Q: What chemical problem does a nanobody face on the DUF1934 domain-containing protein from Bhargavaea?

A: The site mixes strands bearing hydrophobic side chains with loops rich in polar and acidic groups. A binder has to cover the former while giving hydrogen-bond partners to any of the latter that it buries. All structures and outcomes here are computed, and none has been checked by experiment.

Q: The target sequence is: MNGGIQMNIPEEGRAVSIRLVTTVRQPGEKPFRNFIRAEGQLIEKAGKTYLSFKETADGQEIRTMVRLGHEEGLIMRNGDVSMRLPLVPGERREGRYGNGSMDLPLTVKTDSVRYEPGSQGRFAAAYDLLSGSETVGTYDVEFIYSEGKA

The starting nanobody, numbered sequentially and not by an antibody scheme, is: QVQLVESGGGLVQAGDSLRVSCAGSGFDMSMYSTGWFRQAPGKEREFVASIPLGGLIIYADSVRGRFTISRDNAESMMYLQMNSLKPEDTAVYYCAAGSPLIRRIGNVEGWDYWGQGTQVTVSS

In silico complex, binder last:
């Protein structure tokens, strides 16, 4: 145990400002980039670290939860449609995209994850999304968060 | 059968804002990719913005920061809020729909269904 064990571990998490950069690459297309700014929480629970925030997208409020890890991660998004993407480098893992009436399985082929913790931290992942054997796209995501300042 | 109908086009001056709408019917909009393309006179139809995987929003570089795409899935409506309009934004604006797993977001061939278009004219 490090010296941080004597510090309180908040149940609701610590407030953070978040930037999310998503890059989508598809054969025959220029790369597309999406930028989001949000306010959320950095949560430590049961030995795992999560980033939780709300965003307005798709005309709806969407809650995003990301499990941050050095060797793997998980992206969950919940709104009118739910999405679950396990990020495990070197593996093909089953993801989900659906609305409860219709579910669409995805394959998530993760190339890399990188987690740099701290009061100003970063989580990045590179992965392919597949439908069956066909590549839908190659995705790079970068979550950058900062504690304390609104 | 899938139908898409645009509305809200018109004549505005440079610097103005305008919102165009796309009404969908015959499908569950939440399980489709939807987007906007535009076509200026004498030019090919070009990508503007889309929502390919629910909640992931993609913009063309020329409109990023000025345009906002949104959807109301319960009402089967998609919108494009266009701010800081320029004369080069003059075009017929088309809404489109396709697979939730669309593989060619920025190309007309990636989309299966199209509206008839609505004219937006921006005068200087």
């Amino acid at each position: 145990m490090n010296g941080g064990i004597q510090m309180n571990i908040p149940e609701e998490g610590r407030a953070v400002s978040i930037r999310l950069v998503t890059t989508v690459r598809q054969p025959g297309e220029k790369p597309f980039r999406n930028f989001i700014r949000a306010e959320g929480q950095l949560i430590e629970k049961a030995g795992k670290t999560y980033l939780s925030f709300k965003e307005t997208a798709d005309g709806q409020e969407i809650r995003t939860m990301v499990r941050l890890g050095h060797e793997e991660g998980l992206i969950m998004r919940n709104g009118d449609v739910s999405m679950r993407l396990p990020l495990v480098p070197g593996e093909r893992r089953e993801g989900r995209y659906g609305n409860g009436s219709m579910d669409l399985p995805l394959t998530v082929k993760t190339d890399s994850v990188r987690y740099e913790p701290g009061s100003q931290g970063r989580f990045a992942a590179a992965y392919d999304l597949l439908s069956g054997s066909e590549t839908v796209g190659t995705y790079d995501v970068e979550f950058i968060y900062s504690e304390g300042k609104a | 059968q899938v139908q898409l109908v645009e509305s809200g086009g018109g004549l505005v001056q440079a610097g103005d804002s305008l919102r165009v709408s796309c009404a969908g019917s015959g499908f569950d909009m939440s399980m489709y990719s939807t987007g906007w393309f535009r076509q200026a006179p004498g030019k090919e139809r070009e990508f503007v913005a889309s929502i390919p995987l629910g909640g992931l929003i993609i913009y063309a570089d020329s409109v990023r920061g000025r345009f906002t795409i949104s959807r109301d899935n319960a009402e089967s409506m998609m919108y494009l809020q266009m701010n800081s309009l320029k004369p080069e934004d003059t075009a017929v604006y088309y809404c489109a729909a396709g697979s939730p797993l669309i593989r060619r977001i920025g190309n007309v061939e990636g989309w299966d269904y199209w509206g008839q278009g609505t004219q937006v004219t921006v005068s200087s």

What does L56F+I58M do in CDR2?

A: It is predicted to destabilize the complex greatly. Binder Leu56 rests against target Thr22 and Asn34, whereas phenylalanine trades Asn34 for Leu20 and Arg77. Met58 keeps isoleucine's contact with target Phe32 and adds Val24. However, binder Ile51 and Arg71 stop packing against target Asp58, which suggests that the new side chains shift the fit. The start remains the working design.

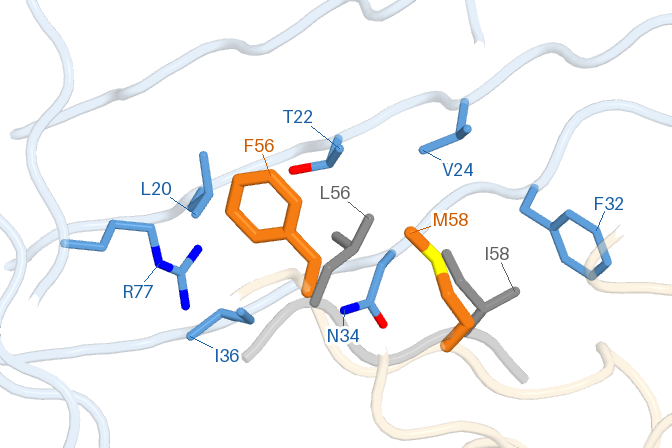
L56F+I58M near target Thr22, Phe32 and Arg77, with old side chains gray, new ones orange and target residues blue. Only one of the repeated predictions is pictured each time, with dashes for its possible hydrogen bonds; only those that persist from model to model count as bonds in the text.

Q: What about L53F+G106Y?

A: The pair is predicted to destabilize the complex and is dropped. In CDR2, Leu53 only grazes the target, while phenylalanine meets target Met83, Tyr97, Leu106 and Leu129. In CDR3, tyrosine keeps Gly106's backbone hydrogen bond to target Glu29 and leans on Phe32. Binder Phe47 loses that same Phe32, and binder Ile105 stops packing on target Gln26, so the rings may displace useful contacts.

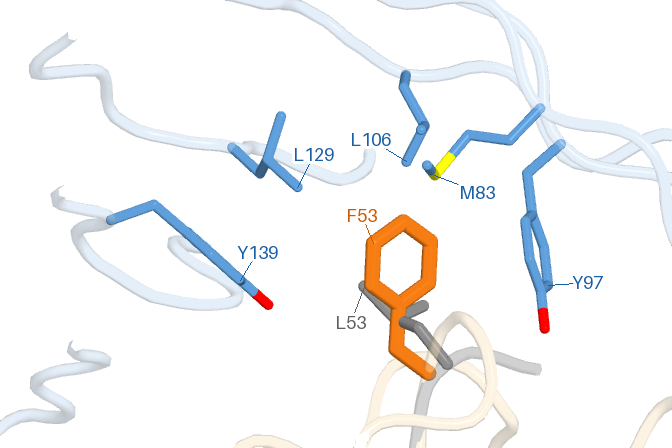
L53F beside target Met83, Tyr97, Leu106 and Leu129.

Q: And G54K+L101Y?

A: Severe destabilization is predicted, with no reliable binding arrangement. Binder Gly54 hydrogen-bonds through its backbone to target Tyr97, and Leu101 in CDR3 touches target Leu104, Leu106 and Val136. A long charged chain or a hydroxyl could be costly in these hydrophobic surroundings, but the two are not separated.

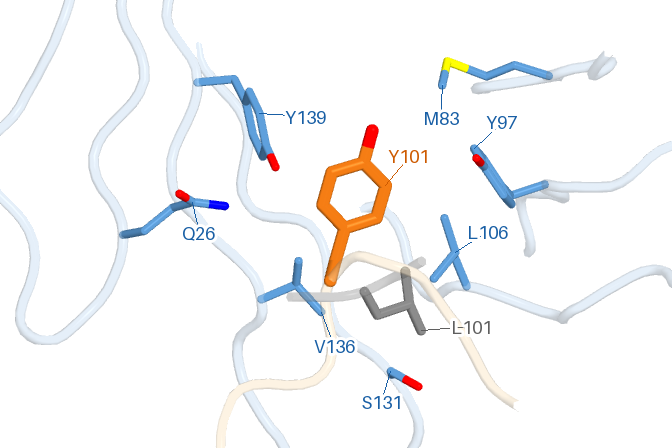
L101Y among target Tyr97, Leu106 and Val136.

Q: How does I51F+G55L fare?

A: Predicted stability is essentially unchanged, so the working design stays. Leucine gives binder position 55 contacts with target Arg77, Val81 and Met83. Phe51 gives up isoleucine's contact with target Asp58, and binder Met31 loses target Tyr97, Gly98 and Asn99. Gains and losses appear to cancel.

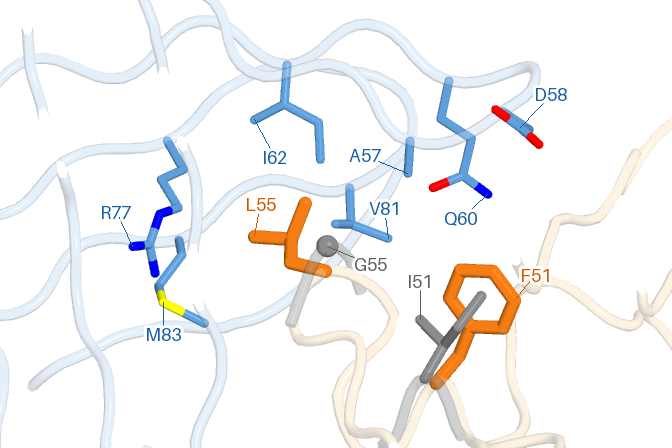
G55L+I51F near target Asp58, Arg77, Val81 and Met83.

Q: What happens with L53I+I57V?

A: These CDR2 mutations are predicted to stabilize the complex, and both enter the working design. Ile53 settles against target Tyr97, which leucine only brushed. Val57 still touches target Ala57 and adds a backbone hydrogen bond to Asn34. Binder Arg71 swaps its salt bridge to target Asp58 for a backbone bond, and binder Arg104 loses its salt bridge to target Glu29. A closer seating of CDR2 may outweigh the lost charge pairs.

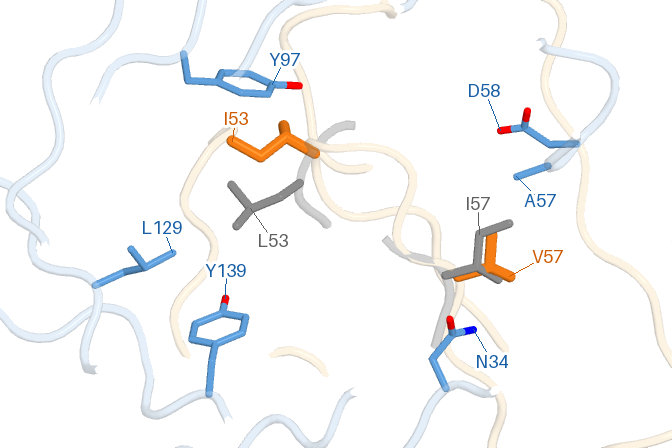
I57V+L53I with target Asn34, Ala57 and Tyr97.

Q: What about I102S+I105L in CDR3?

A: The model predicts a destabilized complex. Both positions keep their backbone bonds to target Gln26, and Leu105 packs on Gln26 and Phe32 as isoleucine did. Nearby, binder Arg103 and Asn107 lose backbone bonds to target Gln26 and Glu29, respectively, although Arg104 regains its salt bridge. The isoleucines may help hold the loop's shape, and they stay.

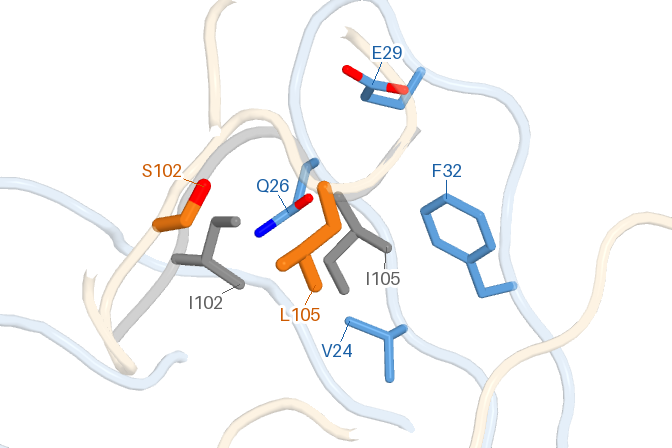
I105L+I102S beside target Gln26, Glu29 and Phe32.

Q: And S30R+G54A+I102V+G106D?

A: This set is predicted to destabilize the complex. Arg30 in CDR1 reaches target Asp80 and Asn99, and Val102 keeps the bond to target Gln26. Ala54 gains target Val81 but loses glycine's backbone bond to Arg77. Asp106 puts a negative charge next to target Glu29, a plausible repulsion, and binder Asn107 loses its bond there.

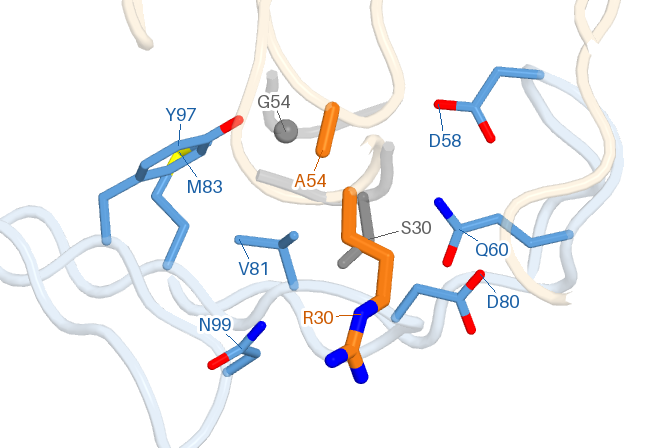
G54A+S30R near target Asp80, Val81, Tyr97 and Asn99.

Q: What does I58L+L101E do?

A: It is predicted to destabilize the complex drastically, leaving no dependable placement. The mutation at 58, which faces target Phe32, is conservative. Glutamate is the likelier culprit, since it replaces a leucine lying against target Leu106 and Val136, which cannot compensate a charge.

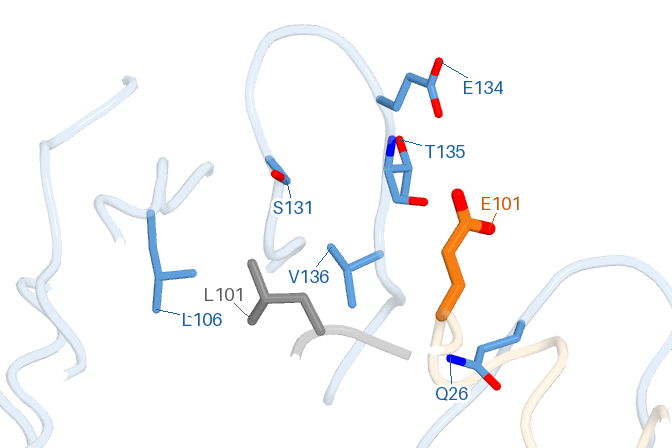
L101E, overlaid on the working design's pose, near target Leu106, Glu134 and Val136.

Q: How about L56I+L101K?

A: Again the predicted destabilization is large, and the binder finds no clear position. Isoleucine moves the branch point of the side chain facing target Thr22 and Asn34, while lysine brings positive charge toward target Leu106 and Val136. That patch seems to welcome neither sign of charge, though Ile56 could contribute.

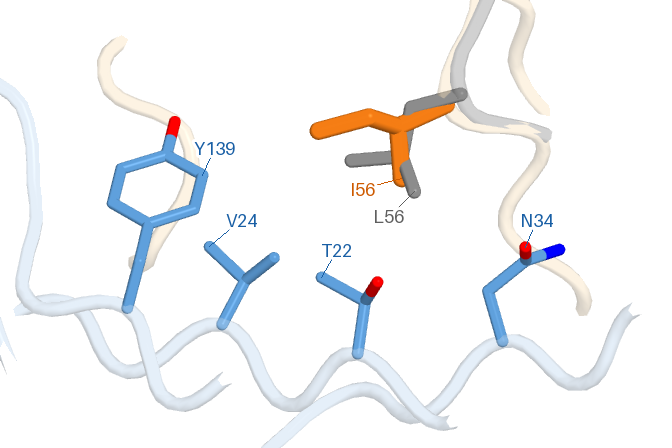
L56I, overlaid on the working design's pose, near target Thr22 and Asn34.

Q: What comes of L101S+R103M+R104Q+I105P?

A: A heavily destabilized complex is predicted, without a trustworthy structure. Serine removes hydrophobic bulk at binder position 101, methionine cannot form Arg103's salt bridge to target Glu134, and Gln104 removes another positive charge. Proline lacks a backbone NH and restricts the loop where Ile105 bonds to target Gln26. Any of these could matter.

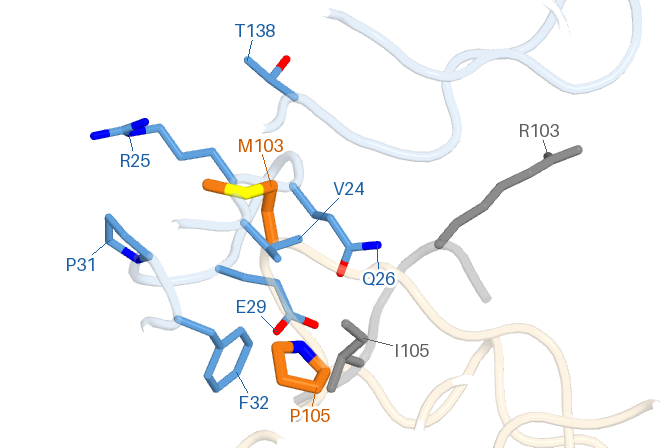
R103M+I105P, overlaid on the working design's pose, near target Gln26, Glu29 and Phe32.

Q: And L56M+I102P+I105A+N107S?

A: They are predicted to destabilize the complex sharply. Met56 keeps target Thr22 but loses Asn34, and Ala105 keeps target Phe32 but no longer packs on Gln26. The backbone bonds from 102 and 105 to target Gln26 survive, and Ser107 still bonds to target Glu29. Farther away, binder Asp28 loses its bond to target Asn99. Hydrogen bonds in CDR3 seem insufficient when the surrounding packing thins.

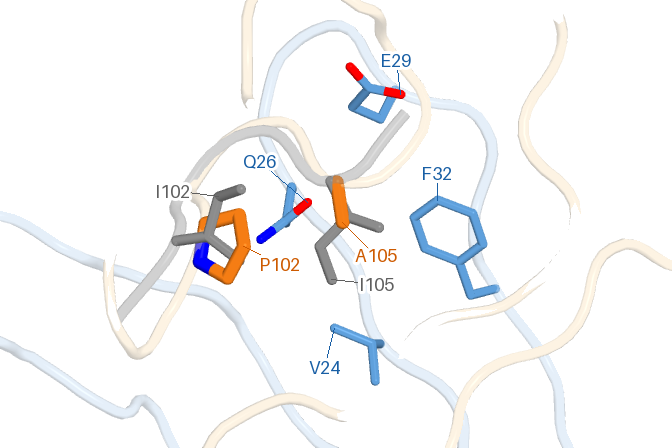
I105A+I102P beside target Gln26 and Phe32.

Q: What about G55Y+L56N+Y59H+I105F?

A: The prediction is strong destabilization, with no settled docking geometry. Asparagine makes binder position 56 polar where leucine packed on target Thr22 and Asn34. Rings at 55 and 105 may crowd target Arg77 and Phe32, respectively, while binder Tyr59 had no steady contact to lose. The cause cannot be singled out.

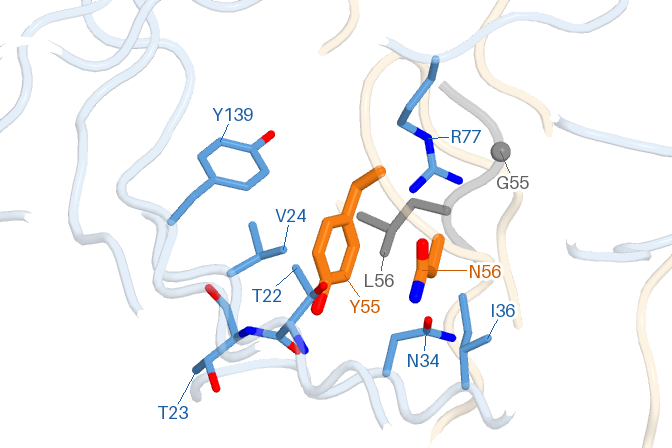
G55Y+L56N, overlaid on the working design's pose, near target Thr22, Asn34 and Arg77.

Q: How does P100W+I105V fare?

A: This CDR3 pair is predicted to destabilize the complex greatly, and no convincing arrangement emerges. Binder Pro100 touches target Leu104, and tryptophan is both much larger and less constraining to the backbone. Valine shortens the side chain against target Gln26 and Phe32. Either could unsettle the loop.

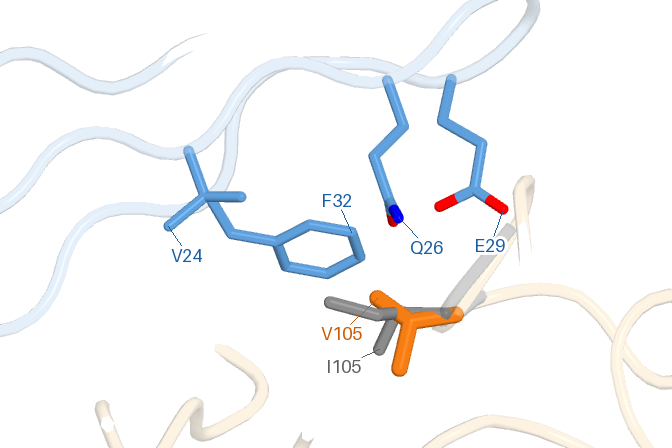
I105V near target Val24, Gln26 and Phe32.

Q: What happens with D28P+S30N+G55S+L56R?

A: Major destabilization is predicted, and the binder's placement becomes uncertain. Proline removes the side chain with which binder Asp28 bonds to target Asn99, and arginine puts a long cation in Leu56's place by target Thr22. Binder Ser30 and Gly55 had only glancing contacts, so they say little about the result.

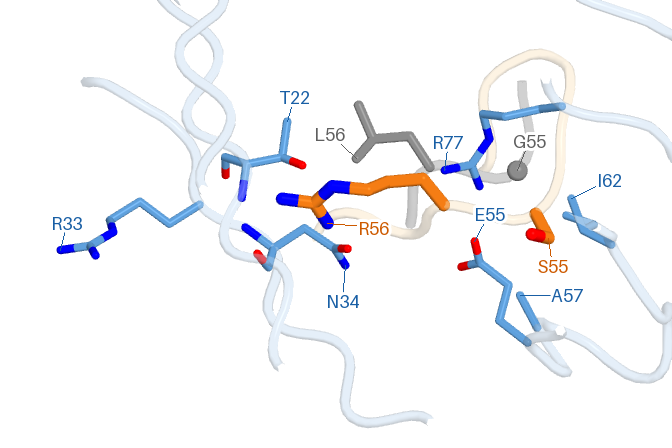
L56R+G55S, overlaid on the working design's pose, near target Thr22, Asn34 and Arg77.

Q: And Y32H+G55D+I58L+L101F?

A: Together they are predicted to stabilize the complex, and all are carried forward. Phe101 keeps leucine's contacts with target Leu106 and Val136 and extends to Tyr97, Leu104 and Ser131. Asp55 now touches target Ile62, Leu58 holds target Phe32, and binder position 32 has no steady contact before or after. Fuller hydrophobic coverage is a plausible reason, though no mutation is isolated. Leu58's presence here also points to glutamate as the problem in I58L+L101E.

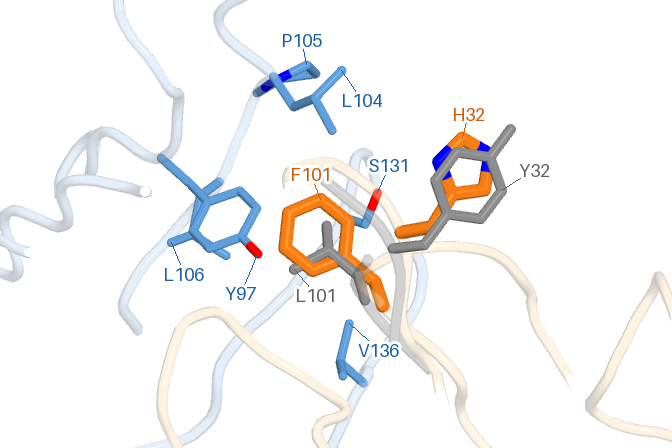
L101F+Y32H with target Tyr97, Leu104, Leu106 and Val136.

Q: What does R103Q+G106M do?

A: It is predicted to destabilize the complex substantially, and the nanobody adopts a different pose. Arg103 had a backbone bond to target Gln26 and a salt bridge to Glu134, and Gly106 bonded to target Glu29. Now Gln103 hardly touches the target, and Met106 lies at target Asp80. The original residues, which are retained, probably help anchor CDR3.

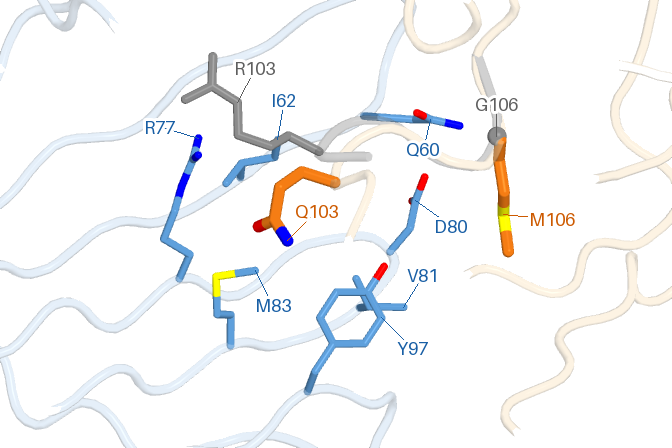
R103Q+G106M, with the old binder overlaid on the new pose, near target Arg77, Asp80 and Val81.

Q: What about P52F+V57K?

A: The complex is predicted to be stabilized, and both CDR2 mutations join the working design. Phe52 reaches target Val136, where proline had no steady contact. Valine at 57 only skims target Asn34 in the preceding design, whereas lysine makes a backbone bond to it and a salt bridge to target Asp58. Binder Ile53 gains target Leu106, though Phe101 loses target Tyr97. The added packing and charge pairing may both help.

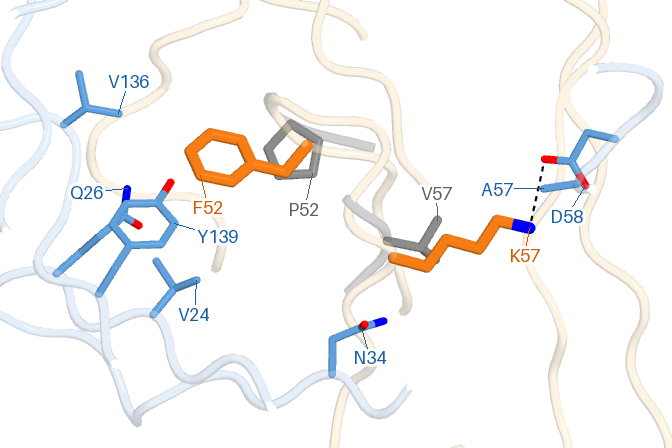
V57K+P52F beside target Asn34, Asp58 and Val136.

Q: Which design is best overall?

A: This last one, predicted with a confident interface to form a far more stable complex than the start. It carries Y32H+P52F+L53I+G55D+I57K+I58L+L101F.

Its sequence is: QVQLVESGGGLVQAGDSLRVSCAGSGFDMSMHSTGWFRQAPGKEREFVASIFIGDLKLYADSVRGRFTISRDNAESMMYLQMNSLKPEDTAVYYCAAGSPFIRRIGNVEGWDYWGQGTQVTVSS

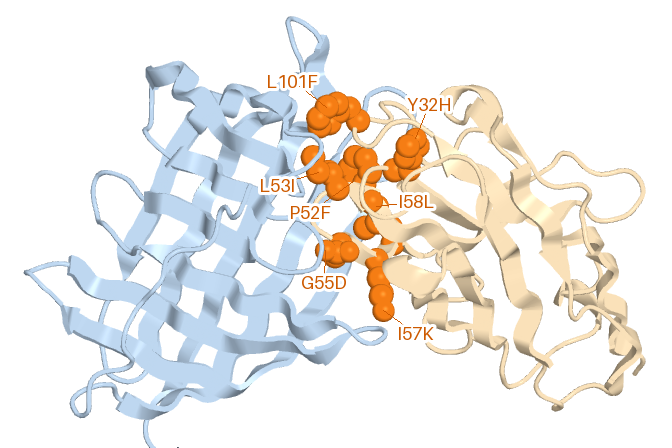
The whole final complex, with the target pale blue, the binder pale orange and side chains that differ from the start as orange spheres.

Q: What does this target want from a binder?

A: The predictions favor hydrophobic side chains at binder positions 31, 52, 53 and 101, covering target Tyr97, Leu104, Leu106 and Val136. They favor leucine at binder 56 against target Thr22 and Asn34, and binder Phe47, Leu58 and Ile105 around target Phe32. CDR3 supplies backbone bonds to target Gln26 and Glu29, best preserved with Ile102, Arg103, Ile105 and Gly106. Polar partners complete the fit, with binder Lys57 at target Asp58, binder Asp55 at target Gln60, and binder Asp28 and Ser30 at target Asn99.

They disfavor charged or hydroxyl-bearing side chains at binder 101, an acid beside target Glu29, and replacing binder Gly54, Leu56, Ile105 or Gly106. Because every mutation comes with others, these preferences are inferences from combinations.